The starting design is a 79-residue helical minibinder directed at a PepSY domain-containing protein.

Target sequence: MSAPDLTPDARRPTKPNTPPSTPAEDLGTVTQGRLQDLIRKQVVRSLGSPADLLAIHVRPLWDDRYRVNVVVGKEYTSSKIIQSYFLAADSDGNIIRSSPEVTRLY

Starting design: MSDEEIKEALAEALKKYGVEFLRKKLASLGNKKRISKKELIRVLAEFLGGDEKLAERLFDKYPEEFADVFEEVLEKINQ

This is the structural model for those sequences.
Amino acid sequence: MSAPDLTPDARRPTKPNTPPSTPAEDLGTVTQGRLQDLIRKQVVRSLGSPADLLAIHVRPLWDDRYRVNVVVGKEYTSSKIIQSYFLAADSDGNIIRSSPEVTRLY
Amino acid sequence: MSDEEIKEALAEALKKYGVEFLRKKLASLGNKKRISKKELIRVLAEFLGGDEKLAERLFDKYPEEFADVFEEVLEKINQ
């Protein structure tokens, strides 16, 4: 029993055994999505933010390895990948190693 | 056969026949776990008569090429 921030609330008079609600996705999936977003942000920080940046796709591979693609274009139908990285990142999203090196494009 | 020739043959085998091996391995990990390098090497070794040392050497020598192949196989698994 973790220390509850349980403040009994009269407006929560549901049965004492009401199970807690959880998000539609499990905690592991949410944690992974957050890590990928951190990696995306670190890549943008390193590259700069080009005016025609459309997306940065982060795909997990194995362990701490990721494929990261930088997609540019005015719209999805005319987009292209201008850089593709094979990188390692830590649990905070910091880039430990990259091939090619993530360098500023803008 | 050189390491490069074995790597090319292994990559081709993985593309053609690896979907079932990787689907099984990923299922055994559950939906939260990511496959480890060691588990990938064991999959590669299945195509090499169980030679895990050779599989590891090839994987360490050509990690980006196996990343490309693994991505292709993952796309097939998710279709």

The binder lays helix 3 across the target's strands. Binder L40, F59, A67 and F70 gather around target W62, while binder D68, E71 and E75 pair with the target arginines R59 and R67. The loop before helix 2 adds hydrogen bonds around target D63. Every structure and binding outcome described here is computed rather than measured. Each candidate is built from and compared with the reference, the best design so far, which is initially the starting design.

## Candidate 1: E71D

Binder E71, in helix 3, rests against target L61 and forms salt bridges with target R59 and R67. With E71D, the predicted direction of binding is downward. D71 still touches these residues and pairs with R59, but the bridge to R67 is gone. Aspartate keeps the charge, yet is probably too short to serve both arginines.

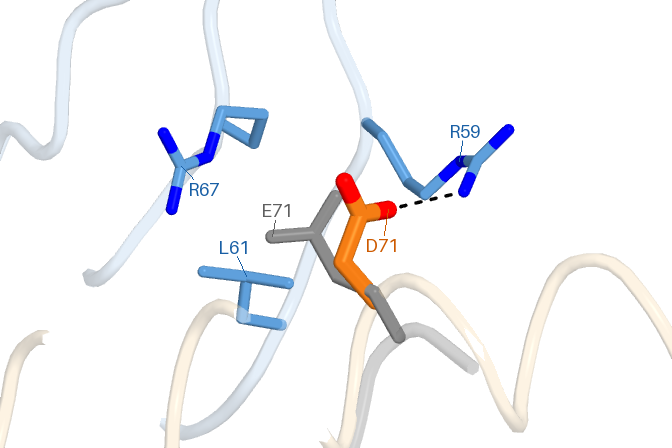
E71D beside target R59, L61 and R67, with the old side chain gray, the new one orange and the target's residues blue. These views use one predicted model apiece and draw its polar contacts as dashes; a bond that most other predictions lack is treated as absent in the text.

## Candidate 2: S36A, E71Q, L74M

Binder S36, in the loop, grazes target W62 and D63. In helix 3, E71 bridges the target arginines and L74 brushes target P60. This variant's modelled grip is looser than before. The binder shifts, leaving Q71 only faintly in touch with its old partners and M74 without lasting contact, while A36 behaves like the serine. The lost charge is a plausible cause, though the replacements cannot be separated here.

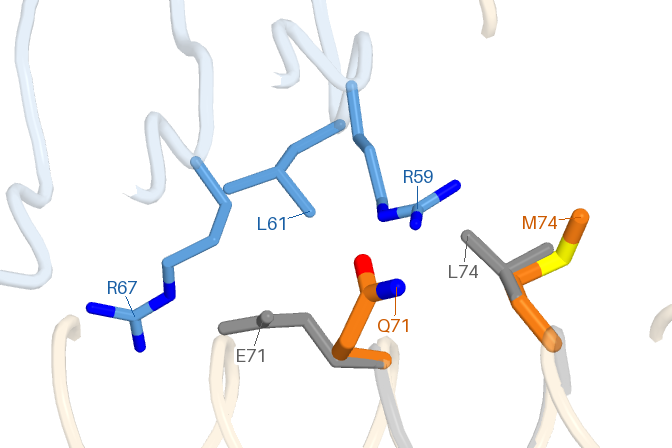
E71Q and L74M near target R59, L61 and R67, with the old binder laid onto the new pose.

## Candidate 3: R34E

Binder R34 reaches from the loop to lie against target P60 and Y66, hydrogen bonding to Y66 and to the backbone of target D63 and R65. As a result of R34E, predicted affinity is lost. E34 bonds to target Q32 instead and the pose moves. Binder I35 loses its hold on target W62 and D63, and binder F70 leaves target L61. Glutamate cannot donate hydrogen bonds to backbone carbonyls as arginine does, which likely unseats the loop.

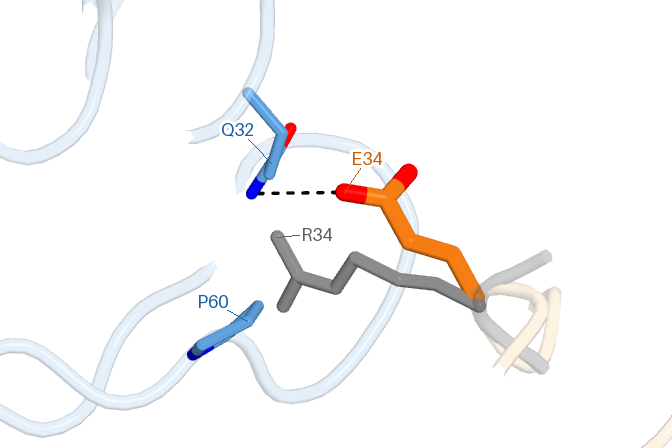
R34E near target Q32 and P60, with the old binder laid onto the new pose.

## Candidate 4: S36K

Binder S36 has only glancing contact with target W62 and D63. As for S36K, the binder is expected to bind about as well as before. K36 stays just as peripheral and forms no salt bridge with D63. The bond from binder R34 to target Y66 and the packing of binder I35 against W62 drop out, suggesting that neither is essential. The replacement is not kept.

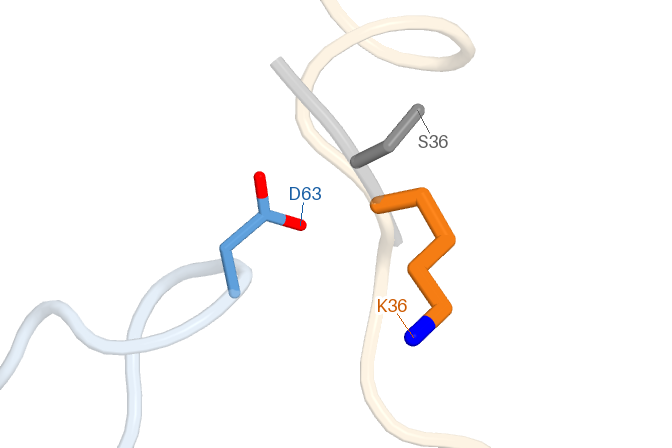
S36K beside target D63.

## Candidate 5: K32R

Binder K32, also in the loop, skims target D26. With K32R, predicted binding moves in neither direction. R32 finds no consistent partner, so a positive charge here seems to contribute little. The reference keeps its lysine.

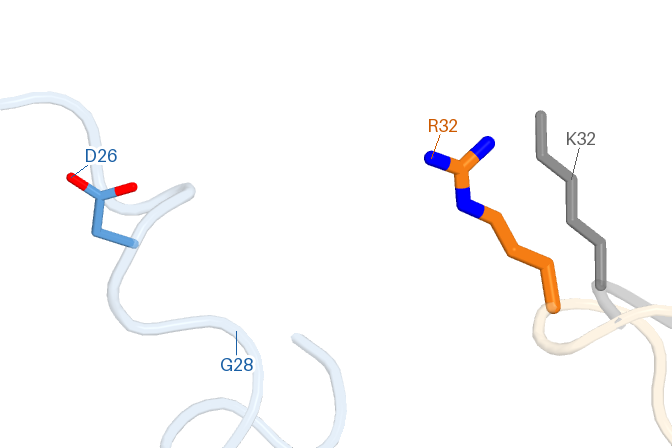
K32R near target D26 and G28.

## Candidate 6: K37V

Binder K37, in helix 2, hydrogen bonds through its backbone to target D63. The K37V variant's computed grip is looser than the reference's. V37 keeps that bond and adds packing against target W62 and D63, while binder E71 loses touch with target L61. The contacts do not clearly explain the decline, but they show that extra local packing need not improve a design.

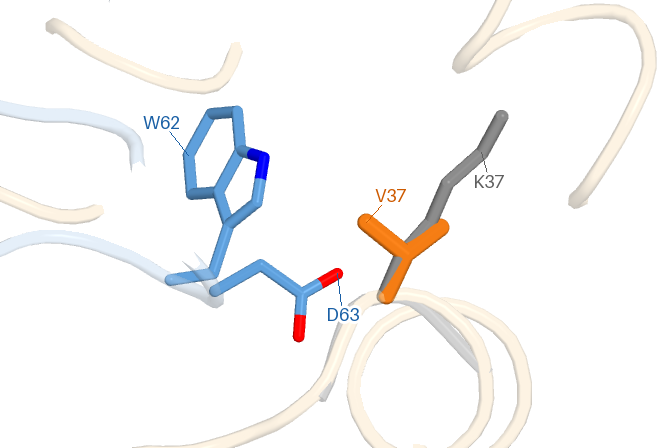
K37V beside target W62 and D63.

## Candidate 7: K32A, R34Y, F59M

Binder K32 lies near target D26, R34 ties the loop to target P60, D63, R65 and Y66, and F59 in helix 3 leans on target W62. Together, these replacements cost predicted affinity. A32 has no regular contact, and Y34 retains only the bond to the D63 backbone. M59 still meets W62, where binder K37 gains contact and binder I35 loses it. Given R34E, removal of the arginine is the likeliest cause, although it is not isolated here.

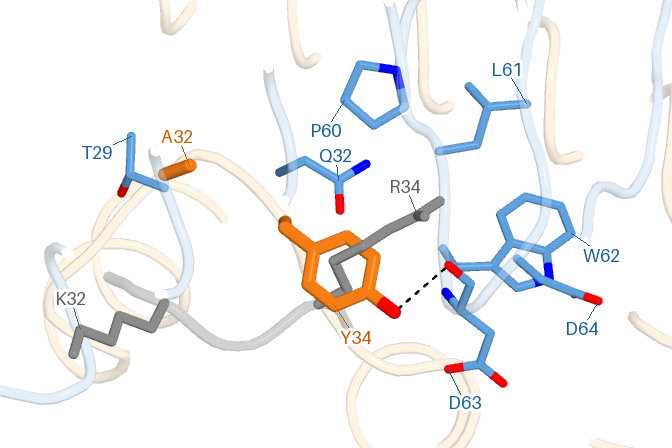
R34Y and K32A among target T29, Q32, P60, W62 and D63.

## Candidate 8: K37Y, E64Q, E75L

Binder K37 makes its backbone bond to target D63. In helix 3, E64 lies against target F86 and hydrogen bonds to target S99, and E75 pairs with target R59. With these replacements, the binder ends up binding far worse in the prediction. No reliable placement emerges, so new contacts cannot be read. Removing two acids opposite an arginine-rich surface may contribute, as may the bulky tyrosine.

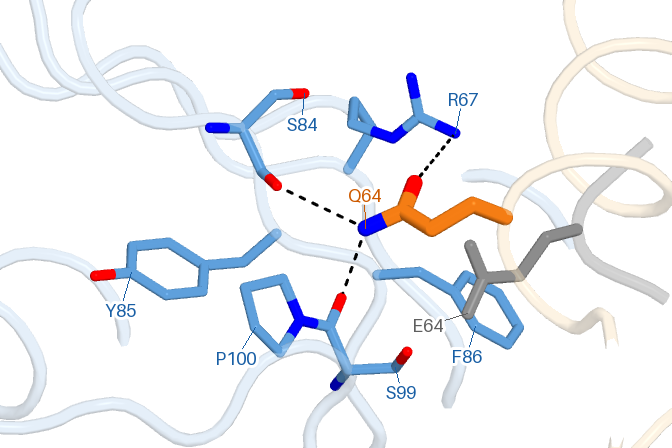
E64Q near target R67, F86 and S99.

## Candidate 9: E71Q

Binder E71, which bridges target R59 and R67, now becomes glutamine with no accompanying change. Predicted binding heads steeply downward. The binder's position becomes uncertain. Glutamine is close to glutamate in size but neutral, which points to charge as the important property. Why the same replacement does less harm in candidate 2 is unexplained.

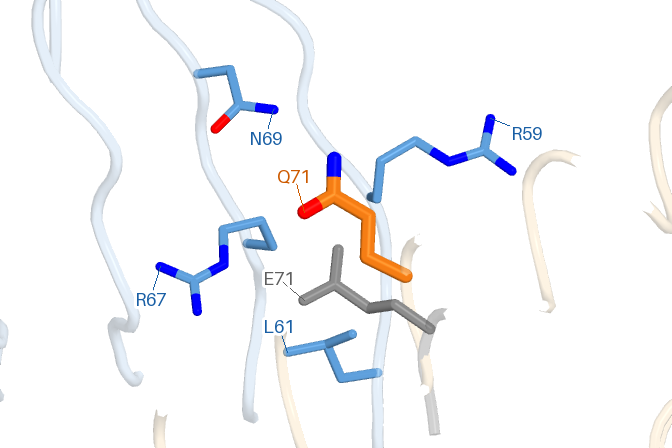
E71Q near target R59, L61, R67 and N69.

## Candidate 10: E64Q, A67L, E75W

Along helix 3, binder E64 meets target F86 and S99, A67 nestles against target W62 and F86, and E75 pairs with target R59. This variant's predicted grip is far looser than before. The modelled complex is too uncertain to assign contacts. Leucine may crowd the alanine's site, and the lost acids may weaken attraction, but no single replacement can be blamed.

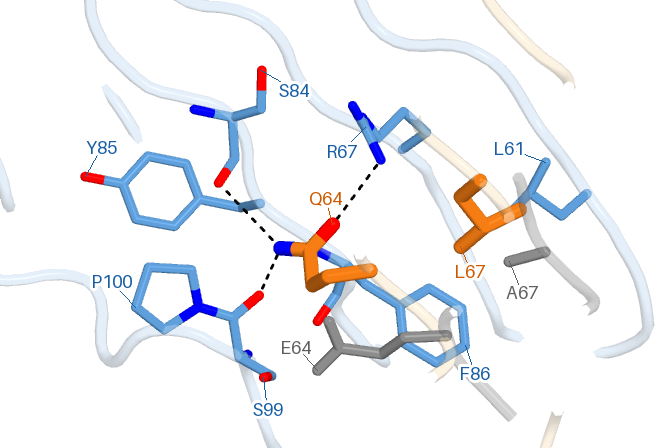
E64Q and A67L near target L61, R67, F86 and S99.

## Candidate 11: K32E

This replacement reverses the charge of binder K32, which lightly touches target D26. As a result of K32E, computed affinity is neither gained nor lost. E32 only brushes target G28, T29 and Q32. Lysine, arginine and glutamate all fare alike, probably because the position sits at the rim of the interface. The reference is unchanged.

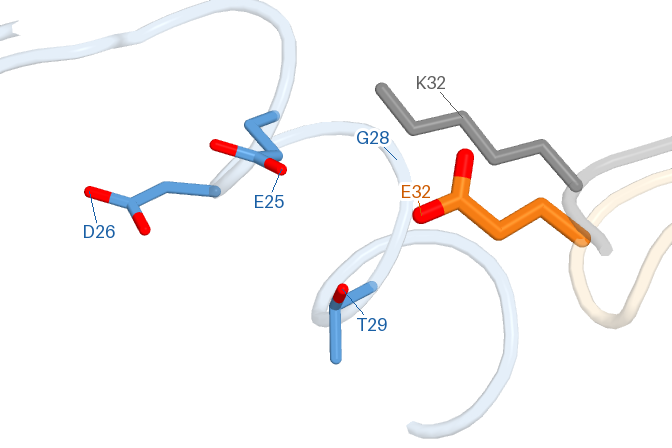
K32E near target E25, D26, G28 and T29.

## Candidate 12: E71I

Binder E71 combines packing against target L61 with salt bridges to target R59 and R67. As for E71I, the binder is predicted to bind worse. I71 contacts L61 and R67, and binder A67 now reaches L61 too, but the bridges are gone. Hydrophobic packing may partly offset the missing charge, which would explain a milder loss than with E71Q alone.

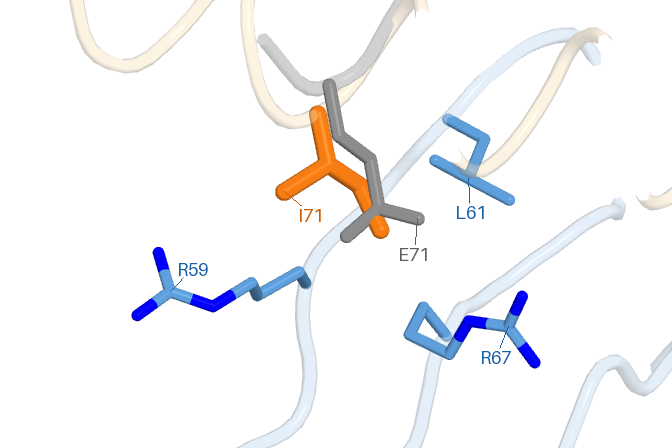
E71I beside target R59, L61 and R67.

## Candidate 13: A67V

Binder A67 sets its methyl group against target W62 and F86. With A67V, expected binding falls sharply. No trustworthy binding mode is found. The likely reason is that helix 3 passes too close to the target here to fit a branched side chain, which also suits the result for the candidate containing A67L. Valine's weaker preference for helices could add to the cost.

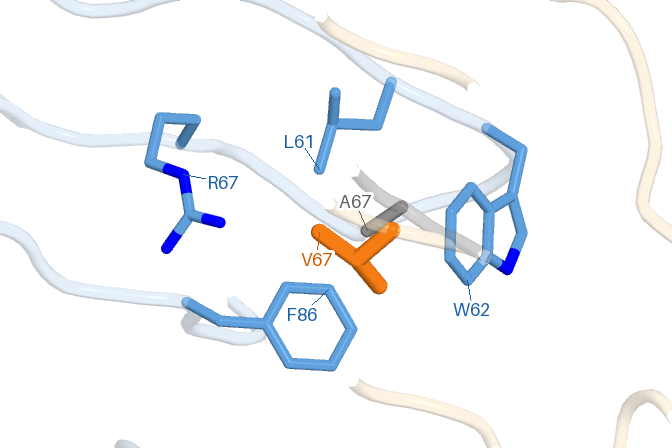
A67V among target L61, W62, R67 and F86.

## Candidate 14: P63E

Binder P63, in helix 3, touches only target F86. The P63E variant's modelled grip is tighter than before, and it becomes the reference. E63 keeps the F86 contact, extends to target W62 and forms salt bridges with target R65 and R97, although the R97 pairing does not persist in later models. Glutamate seems to suit this spot because its carbon chain lies along the aromatic rings while its charge reaches the arginines. Removing proline may also ease the helix.

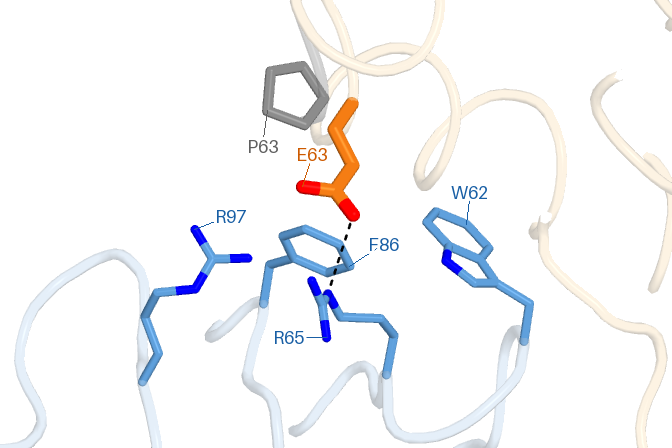
P63E among target W62, R65, F86 and R97.

## Candidate 15: F70Y

Binder F70, in helix 3, covers target L61 and W62. As a result of F70Y, predicted affinity is gained, and Y70 joins E63 in the reference. The tyrosine keeps the same packing, while binder R34 loses its bond to the backbone of target R65. No new hydrogen bond appears for the hydroxyl, so the contacts leave the gain unexplained.

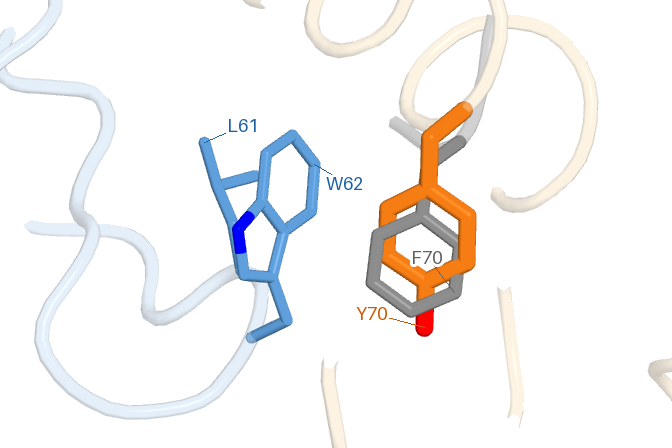
F70Y beside target L61 and W62.

## Candidate 16: F21L, L22I, E75D

Binder F21 and L22 lie in helix 1 without sustained target contact, and E75 pairs with target R59. With these replacements, the binder is expected to bind better, and all three enter the reference. L21 and I22 stay off the interface, and D75 keeps the salt bridge. Binder L74 now rests against R59, and the backbone bond between binder I35 and target D63, seen at the start, reappears. The shorter acid may draw R59 closer, or helix 1 may repack, but the credit cannot be divided.

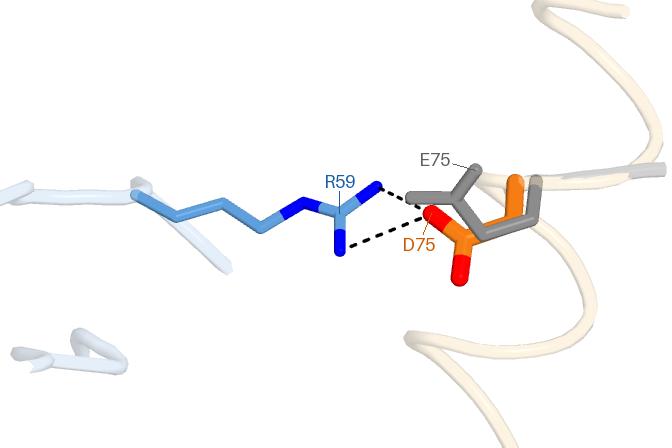
E75D beside target R59.

## Candidate 17: K32E, E63P, D75E

Binder K32 grazes target D26, E63 engages target W62, F86 and R65, and D75 pairs with target R59. This variant's computed grip is looser than the reference's, so it is set aside. E32 just reaches target Q32, and P63 retains only F86. E75 still bridges to R59, but binder L74 loses its packing there. Since K32E alone was neutral and P63E alone helped, the return of proline probably accounts for some of the loss, with D75E possibly adding to it.

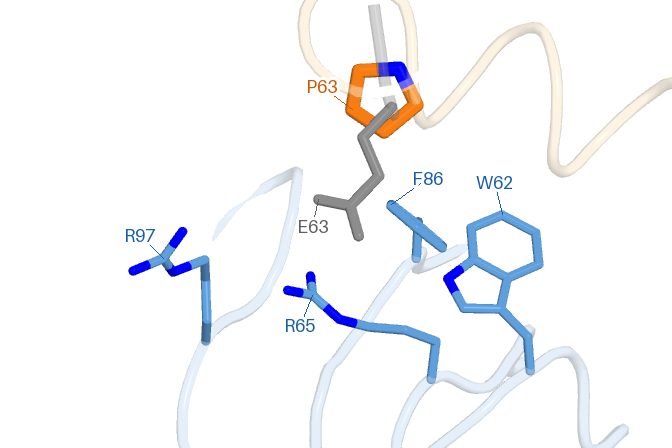
E63P among target W62, R65, F86 and R97.

## The resulting design and what the target favors

The best design is candidate 16, which carries F21L, L22I, P63E, F70Y and E75D. It is predicted to bind far better than the start, with a confidently modelled interface.

Final design: MSDEEIKEALAEALKKYGVELIRKKLASLGNKKRISKKELIRVLAEFLGGDEKLAERLFDKYEEEFADVYEEVLDKINQ

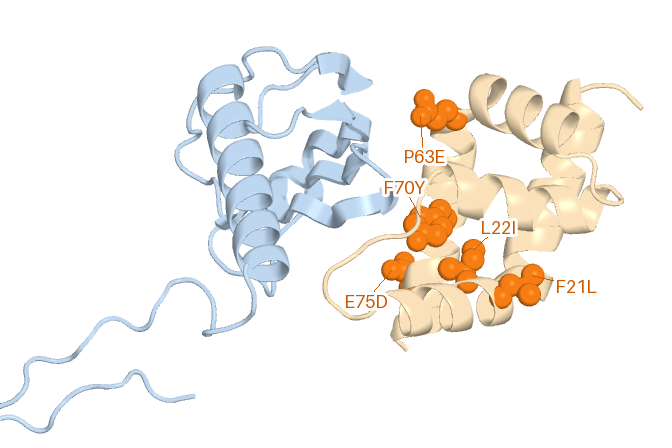
The whole final complex, with the target pale blue, the binder pale orange and the side chains that differ from the start as orange spheres.

The predictions favor a close-fitting helix over target L61, W62 and F86, bordered by acids that meet the target's arginines. On the binder, that means hydrophobic L40 and F59, a small alanine at 67 and an aromatic ring at 70, preferably tyrosine. Glutamate is favored at 71 to span target R59 and R67, and at 63 to reach target R65. Binder E64, D68 and an acid at 75 complete this face, though none is tested alone. Beside the helix, binder R34 appears to anchor the loop, supported by backbone bonds from binder I35 and K37 to target D63.

The predictions disfavor shortening or neutralizing binder E71, enlarging A67, giving up R34, placing valine at 37 or keeping proline at 63. Both candidates that remove the acids at 64 and 75 fare very poorly, though each carries another replacement too. Binder positions 32 and 36 tolerate the single replacements tried, with no predicted gain.